The binder covers a largely helical patch of a DUF2007 domain-containing protein from Nitrospirota. Leucine, isoleucine and valine side chains lie among several glutamates, and the patch runs into a C-terminal tail of two glycines, an asparagine and a phenylalanine.

Target sequence: MSDEWVEVLVTYDPIEAEIIKDLLESGEIPVVLRSSKIGPYPVNIGKMGEIKILVRKEDEDTAKEVIKGGNF

Starting antibody Fv: VH: QVQLQQSGPEVVKPGASVKMSCKASGYTFASYALHWVRQKPGQGLDWIGYIYPVLDNIDYDEKFKGKATLTSDTSTSTAYMELSSLRSEDTAVYYCARFDFVPKSKKSFDYWGQGTLVTVSS VL: DIVMTQSPDSLAVSLGERVTMNCKSSQSLLQENLKKNLLAWYQQKPGQSPKLLIYWASTRASGVPDRFSGSGSGTDFTLTISSVQAEDVAVYYCQQSNSGSTFGGGTKLEIK

Structure prediction before any mutation:
């Protein structure tokens, strides 16, 4: 297994990040979300800063297909 | 239970535009791409394009670029297709269909709307 | 990009007969990371929407009767109905999802 994590998407919307993470994980692709410091501030404040969606190098191509909404 | 409910039939004159809808229920609308397919009377299935609402990714088959415009409204779980500059040869049933595309999925159209008949008459 | 060719255009059989119909793609539909052929079959009964029958070339969708089977790999695929029933009157479409989405022209099944 590759020990390298690669970025496949950057978003500023936490809801988008969770939806994509859930889709990838439902296909048994491990996902790490790496966010810039949004801080411990109260929930309900809108998104702040970027969120990177990372997968293993071996899963990069498949993850990019999912992100496009299929093989298109 | 997954459902795709399409808007009712349209009768229009040449040169007009129509905008039809596909309302989704029974799944997370933003998570799945919705595709559009044309079927002319007595003919086969002709892929138009898709929209992936979570990322607002949209693409069209080449022959439908400039003819079809896809949009969606996540708050109402509804996808839309607008067809412009209609001609008689655009008379067809237009389907929306959900594509199952996760890595270990079917990679096929697992749910279809009932279709919207568009009739272009002079 | 990928052209899908179905044959025959139509056929008529008696109830209970075995039917085969063919689908050929211009490129291999095998997706290496899945080890699956991304070929689906749809049934469209008169006046209805298409319905998924087979995916991955040979896997029946939920609720599809055992008399339907799919086979083939690479570029050549077959849908078989082992004993045709009256409710099987439909047009059958193959569809590739390896690169975009392309449907075949359809095979119309009728009962004599």
């Amino acid at each position: 297994m590759s020990d390298e994590w690669v970025e496949v998407l950057v978003t500023y919307d936490p809801i988008e990040a969770e939806i994509i993470k859930d889709l990838l994980e439902s296909g048994e692709i491990p996902v790490v979300l790496r966010s810039s410091k949004i801080g411990p501030y109260p929930v309900n404040i809108g998104k702040m800063g970027e969120i990177k969606i990372l997968v293993r190098k071996e899963d990069e191509d498949t993850a990019k297909e999912v992100i496009k909404g299929g093989n298109f | 239970q997954v459902q795709l409910q399409q808007s009712g039939p349209e009768v229009v004159k040449p040169g007009a535009s129509v905008k039809m809808s596909c309302k989704a229920s029974g799944y997370t609308f933003a998570s799945y791409a919705l595709h559009w397919v044309r079927q002319k009377p007595g003919q086969g299935l002709d892929w138009i394009g898709y929209i992936y609402p979570v990322l607002d990714n949209i693409d069209y088959d080449e022959k439908f670029k400039g003819k079809a415009t896809l949009t969606s409204d996540t708050s109402t779980s509804t996808a839309y297709m607008e067809l412009s500059s209609l001609r008689s040869e655009d008379t067809a049933v237009y389907y929306c269909a959900r594509f199952d595309f996760v890595p270990k999925s079917k990679k096929s159209f697992d749910y279809w709307g009932q279709g919207t008949l568009v009739t272009v008459s002079s | 990009d990928i052209v899908m060719t179905q044959s025959p255009d139509s056929l008529a059989v008696s109830l209970g007969e075995r039917v085969t119909m063919n689908c050929k793609s211009s490129q291999s539909l095998l997706q290496e990371n899945l080890k699956k052929n991304l070929l689906a079959w749809y049934q469209q009964k008169p006046g209805q929407s298409p319905k998924l029958l087979i995916y991955w070339a040979s896997t029946r969708a939920s609720g599809v009767p055992d008399r339907f089977s799919g086979s083939g790999s690479g570029t050549d695929f077959t849908l078989t109905i082992s004993s045709v029933q009256a409710e099987d009157v439909a047009v059958y479409y193959c569809q590739q999802s390896n690169s975009g989405s392309t449907f075949g022209g359809g095979t119309k099944l009728e009962i004599k």

Numbering is sequential along each chain, rather than by an antibody convention. All statements about binding are inferred from computed structures, and neither the structures nor the outcomes are measured. Each mutant is compared with the parent sequence, the best design so far.

## Mutant 1: CDR-H1 and CDR-H3

What happens with heavy-chain Ala30Phe, Phe101Thr and Pro103Val?

Result: The mutant is predicted to bind far worse and is dropped. In the parent sequence, heavy-chain Ala30 grazes target Ile19, Phe101 rests against target Leu23, Val66 and the tail glycines, and Pro103 meets target Gly27, Ile29, Thr62 and Val66. The mutant has no reliable pose, and no single mutation can be blamed.

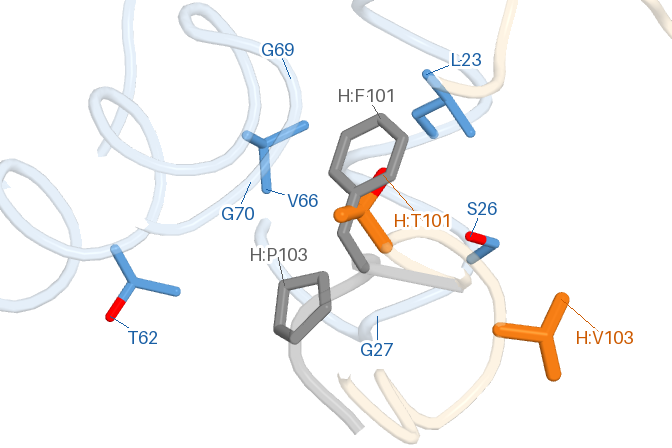
Heavy-chain Pro103Val and Phe101Thr overlaid on the parent pose, with old side chains gray, new ones orange, and target residues including Leu23, Gly27 and Val66 blue. In every panel, a dashed line is a polar contact in that particular model; some don't hold up in repeat predictions, and the text doesn't count them.

## Mutant 2: Histidine in CDR-H3

How does heavy-chain Val102His fare alone?

Result: It is predicted to improve binding and joins the parent sequence. Histidine lies against target Leu23, as valine does. Elsewhere, heavy-chain Asn57 gains a hydrogen bond to the backbone of target Lys68, while heavy-chain Ala33 eases away from target Gly69, so the benefit may be indirect.

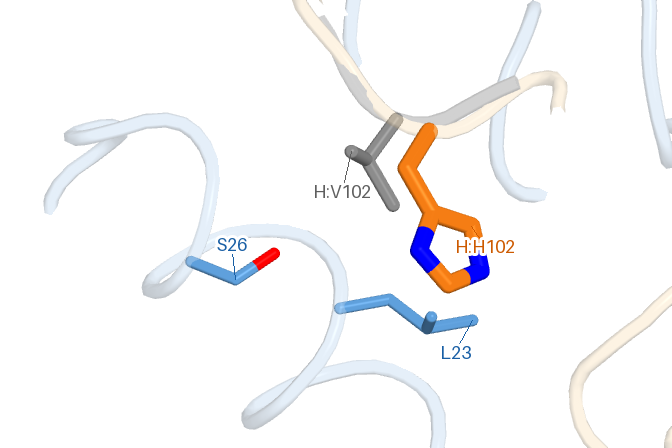
Heavy-chain Val102His beside target Leu23 and Ser26.

## Mutant 3: Positive charges

What do heavy-chain Ser31Arg and His35Lys in CDR-H1 do alongside Asn57Lys in CDR-H2?

Result: The combination is computed to be very unfavorable and is not kept. The original residues contact target Leu23, Phe72 and the Ile67–Lys68 backbone, respectively. Long, charged side chains may suit these uncharged sites poorly, though the mutant's placement is too uncertain to tell.

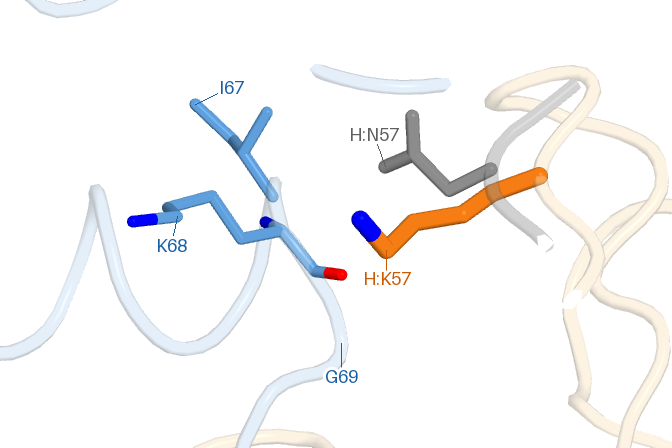
Heavy-chain Asn57Lys near target Ile67, Lys68 and Gly69.

## Mutant 4: Across both chains

What follows from heavy-chain Asn57His and Pro103Thr with light-chain Ser101Glu?

Result: Predicted binding is much worse, so the parent sequence stays. The mutations replace heavy-chain Asn57, which bonds to target backbone, and Pro103, which packs near target Val66. They also put a charge where CDR-L3 meets target Phe72. Without a dependable pose, any could be responsible.

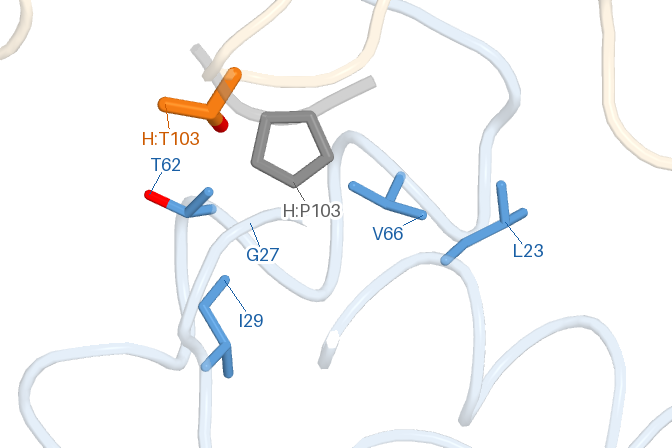
Heavy-chain Pro103Thr overlaid on the parent pose near target Gly27, Ile29 and Val66.

## Mutant 5: A CDR-H2 hydroxyl

What is the effect of heavy-chain Tyr50Phe?

Result: The mutation is predicted to impair binding, and tyrosine stays. Both rings contact target Phe72, but phenylalanine lacks the hydrogen bond to the backbone of target Lys68. Since only a hydroxyl is removed, that bond is the likely difference.

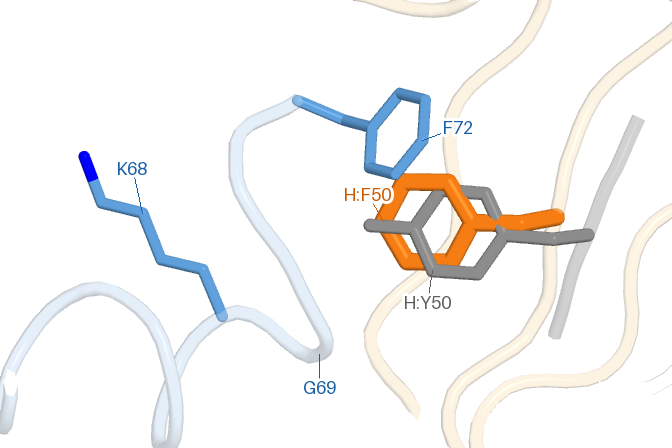
Heavy-chain Tyr50Phe with target Lys68, Gly69 and Phe72.

## Mutant 6: All three heavy-chain loops

How do heavy-chain Ser31Asp, Tyr52Ile and Phe101Leu combine?

Result: This mutant is predicted to bind far worse and is set aside. In the parent sequence, heavy-chain Tyr52 and Phe101 together cover target Val66 through Gly70, and heavy-chain Ser31 touches target Leu23. Removing both rings or placing a charge beside leucine could be costly, but no trustworthy pose shows which.

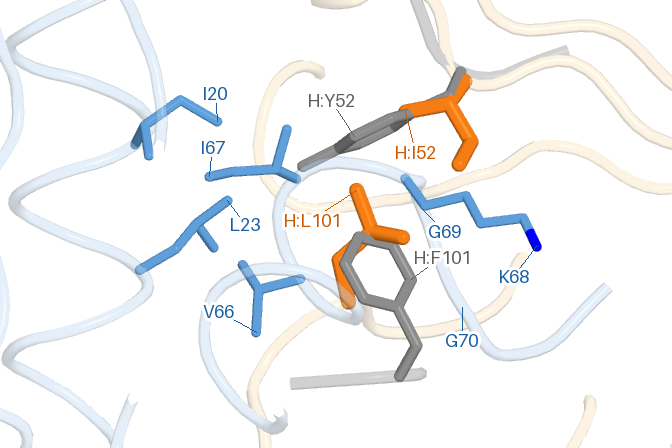
Heavy-chain Tyr52Ile and Phe101Leu superimposed on the parent pose along target Val66 through Gly70.

## Mutant 7: Facing the glycines

What if heavy-chain Phe101Leu is paired with heavy-chain Ala33Val?

Result: The pair is computed to be strongly unfavorable, leaving the parent sequence unchanged. Both original residues face target Gly69, alanine only lightly. Valine might crowd that backbone, or leucine might fit poorly where the flat ring sits. The mutant cannot be placed reliably enough to decide.

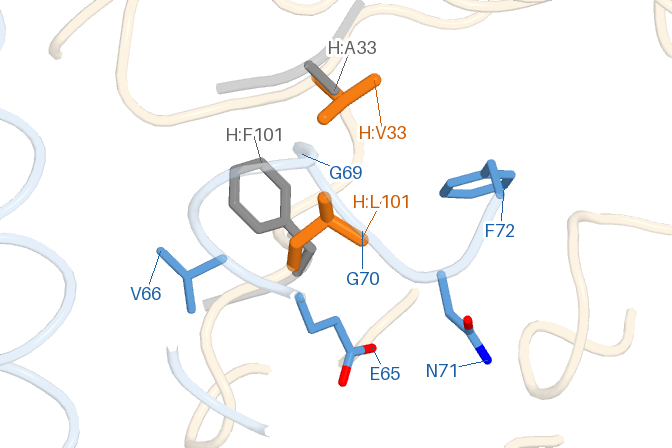
Heavy-chain Phe101Leu and Ala33Val overlaid on the parent pose near target Val66, Gly69 and Gly70.

## Mutant 8: Two aromatic positions

How does the design respond to heavy-chain Tyr52Phe and Phe101Val?

Result: It is predicted to bind better, and both mutations carry forward. Heavy-chain Phe52 gives up a hydrogen bond to the backbone of target Val66 but still covers target Ile67, Lys68 and Gly69. Heavy-chain Val101 keeps target Gly69 and trades Val66 and Gly70 for Leu23, a natural nonpolar partner. Heavy-chain Asn57 adds packing against target Lys68, and light-chain Gln31 now hydrogen-bonds to target Glu65. Neither mutation can be credited alone, but heavy-chain position 101 evidently need not be aromatic.

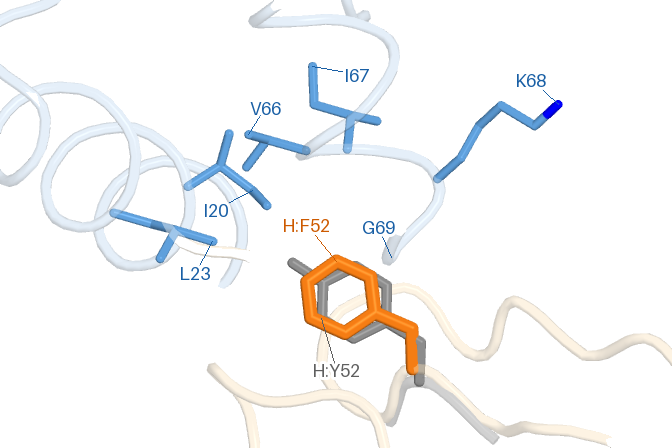
Heavy-chain Tyr52Phe beside target Val66, Ile67, Lys68 and Gly69.

## Mutant 9: Polar side chains

What comes of heavy-chain Ala33Gln and Pro103Ser plus light-chain Asn98His?

Result: Together they are predicted to impair binding severely, and none is kept. No convincing pose emerges. Glutamine may be too long for the space beside target Gly69, and serine lacks proline's nonpolar ring for target Ile29 and Val66. Light-chain Asn98 bonds to target Asn71 through its backbone, leaving its side chain's role unclear.

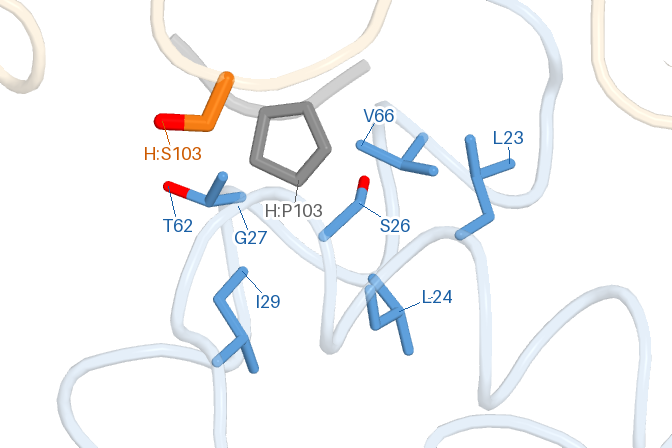
Heavy-chain Pro103Ser placed on the parent pose near target Gly27, Ile29 and Val66.

## Mutant 10: One carbon more

Do heavy-chain Asn57Gln and light-chain Ser99Thr help or hurt?

Result: The mutant is predicted to bind worse and is discarded. Asparagine hydrogen-bonds to the backbone of target Ile67 and Lys68, whereas glutamine only brushes them, and heavy-chain Phe52 also loses its packing against that lysine. Light-chain position 99 skims target Asn71 either way, which suggests, without proving, that glutamine's extra length is the problem.

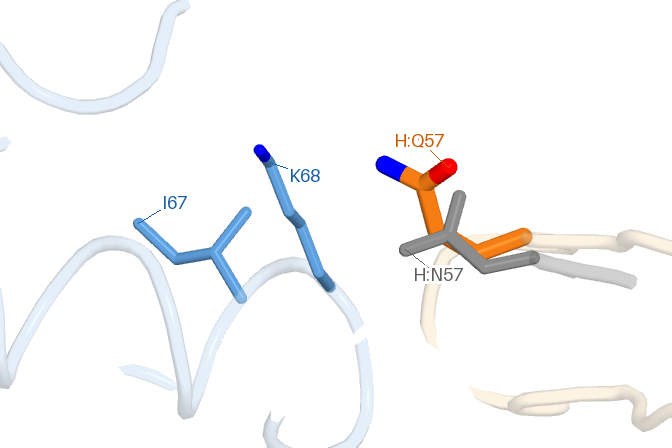
Heavy-chain Asn57Gln with target Ile67 and Lys68.

## Mutant 11: Smaller residues in CDR-H2

What about heavy-chain Phe52Val and Val54Ser?

Result: These are computed to be highly unfavorable, so the parent sequence stands. Heavy-chain Phe52 spans target Ile67 to Gly69, and Val54 leans on target Glu16 and Ile19. Shrinking both plausibly removes useful packing surface, although the mutant's contacts cannot be assigned.

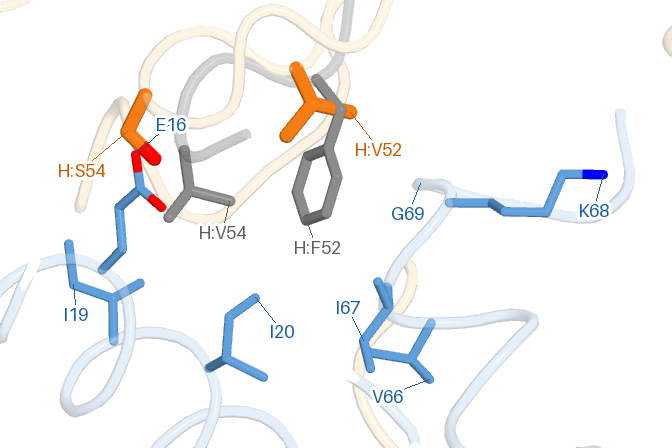
Heavy-chain Phe52Val and Val54Ser overlaid on the parent pose near target Glu16, Ile19 and Ile67.

## Mutant 12: Glycine in CDR-H3

What does heavy-chain Pro103Gly do by itself?

Result: It is predicted to impair binding greatly, and proline stays. Proline sits against target Gly27, Ile29 and Val66, while glycine makes only glancing contact in that area. Lost packing and a more flexible loop probably outweigh the salt bridge gained between heavy-chain Lys107 and target Glu65.

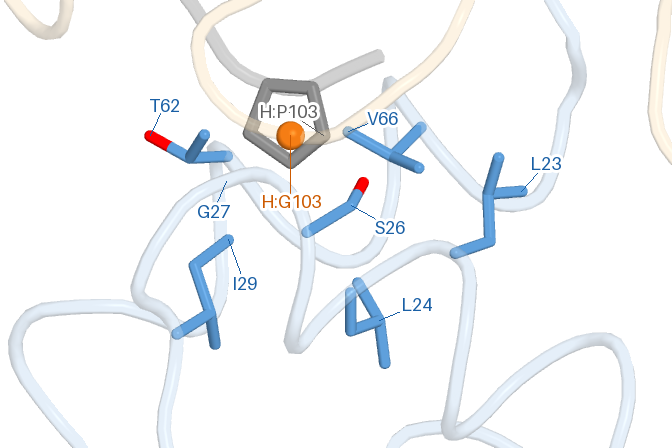
Heavy-chain Pro103Gly near target Gly27, Ile29, Thr62 and Val66.

## Mutant 13: Flexible side chains

How do heavy-chain Phe52Met and light-chain Ser97Arg fare?

Result: The mutant is predicted to bind much worse and is not adopted. Methionine keeps target Gly69 but loses the ring's contact with target Ile67 and Lys68, and heavy-chain Leu55 also loses that isoleucine. In CDR-L3, light-chain Arg97 turns a faint contact with target Asn71 into a hydrogen bond from its own backbone, but light-chain Asn98 and Gly100 lose theirs. Either mutation could contribute.

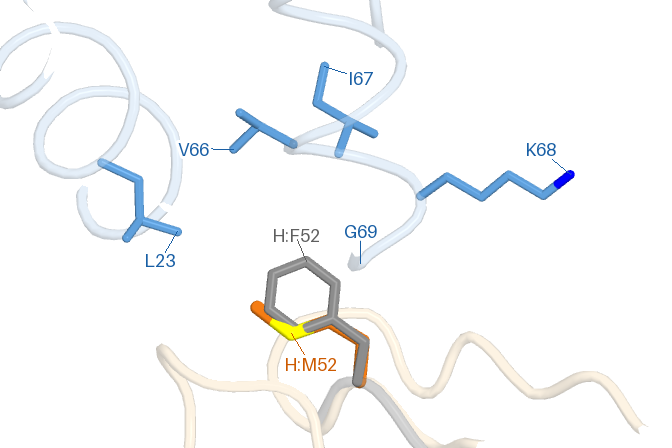
Heavy-chain Phe52Met beside target Ile67, Lys68 and Gly69.

## Mutant 14: Proline and tryptophan

What changes with heavy-chain Ala30Pro and Phe99Trp?

Result: The pair is computed to be favorable and enters the parent sequence. In CDR-H3, heavy-chain Phe99 only grazes the target's tail glycines, whereas the larger tryptophan reaches target Phe72. Heavy-chain position 30 stays at the edge of target Ile19. Target Glu65 gains a salt bridge with heavy-chain Lys107 and loses its bond to light-chain Gln31, while heavy-chain Phe52 slips off target Lys68. Aromatic packing is a plausible explanation, though tryptophan is not tested alone.

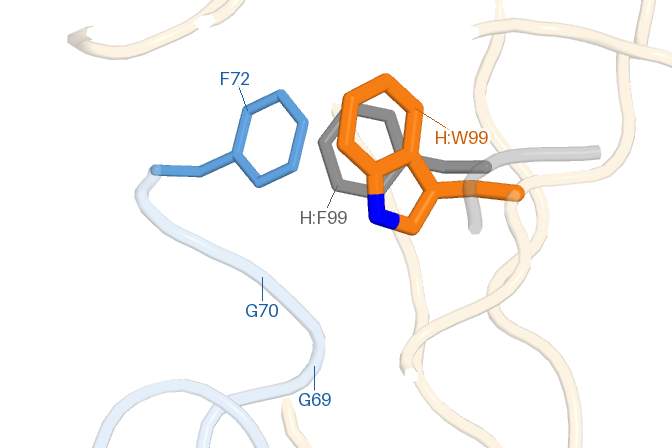
Heavy-chain Phe99Trp with target Gly69, Gly70 and Phe72.

## Mutant 15: CDR-H1, CDR-H3 and CDR-L3

What is the effect of heavy-chain Ala33Ser and Asp100Glu with light-chain Ser99Phe?

Result: They are predicted to improve binding, and all are kept. Where alanine scarcely reaches target Gly69, serine hydrogen-bonds to its backbone with little added bulk. Heavy-chain Phe52 gains packing against target Leu23 and Lys68, and heavy-chain Val101 against target Val66. Heavy-chain position 100 still has no stable target contact, and light-chain position 99 still only brushes target Asn71. Serine offers the most direct explanation, but its effect is not isolated.

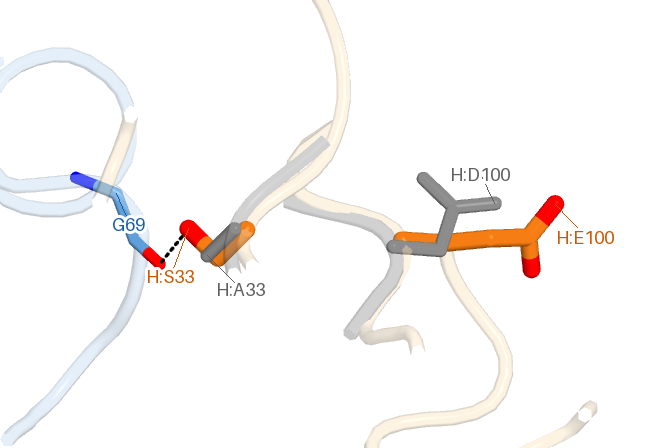
Heavy-chain Ala33Ser and Asp100Glu shown with target Gly69.

## What this target wants

Mutant 15 is the best design overall and is predicted to bind far better than the start. It carries heavy-chain Ala30Pro, Ala33Ser, Tyr52Phe, Phe99Trp, Asp100Glu, Phe101Val and Val102His, plus light-chain Ser99Phe.

Final sequence: VH: QVQLQQSGPEVVKPGASVKMSCKASGYTFPSYSLHWVRQKPGQGLDWIGYIFPVLDNIDYDEKFKGKATLTSDTSTSTAYMELSSLRSEDTAVYYCARWEVHPKSKKSFDYWGQGTLVTVSS VL: DIVMTQSPDSLAVSLGERVTMNCKSSQSLLQENLKKNLLAWYQQKPGQSPKLLIYWASTRASGVPDRFSGSGSGTDFTLTISSVQAEDVAVYYCQQSNFGSTFGGGTKLEIK

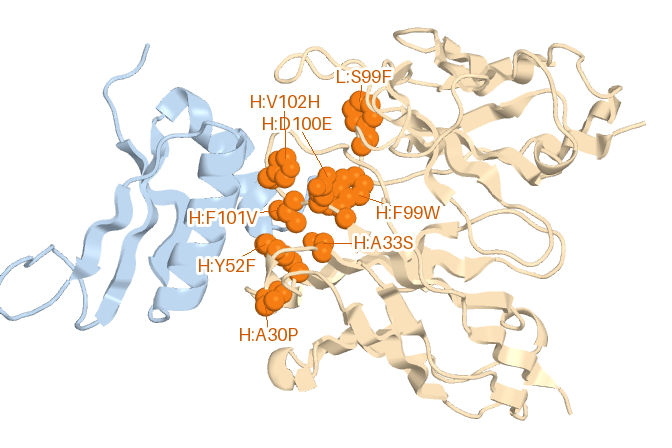
The final complex, with the target pale blue, the binder pale orange, and side chains that differ from the start as orange spheres.

The predictions favor mostly nonpolar cover over the target's helices. On the heavy chain, that means an aromatic ring at 52, Val54 and Leu55 beside it, a compact Val101 and His102 against target Leu23, and Pro103 by target Ile29 and Val66. Target Phe72 is met by the rings of heavy-chain His35, Trp47, Tyr50 and Trp99.

They also favor precisely sized hydrogen-bonding groups for the target backbone from Ile67 to Gly69, supplied by heavy-chain Asn57, Tyr50 and Ser33. The light-chain backbone at 97 and 98 holds target Asn71, while heavy-chain Lys104 and Lys107 pair with target Glu28 and Glu65.

The predictions argue most directly against replacing heavy-chain Pro103 with glycine or removing the hydroxyl of heavy-chain Tyr50. Less certainly, because the mutations come in groups, they disfavor heavy-chain changes that remove the ring at 52, lengthen 57, make 33 bulky, or put charges at 31 and 35.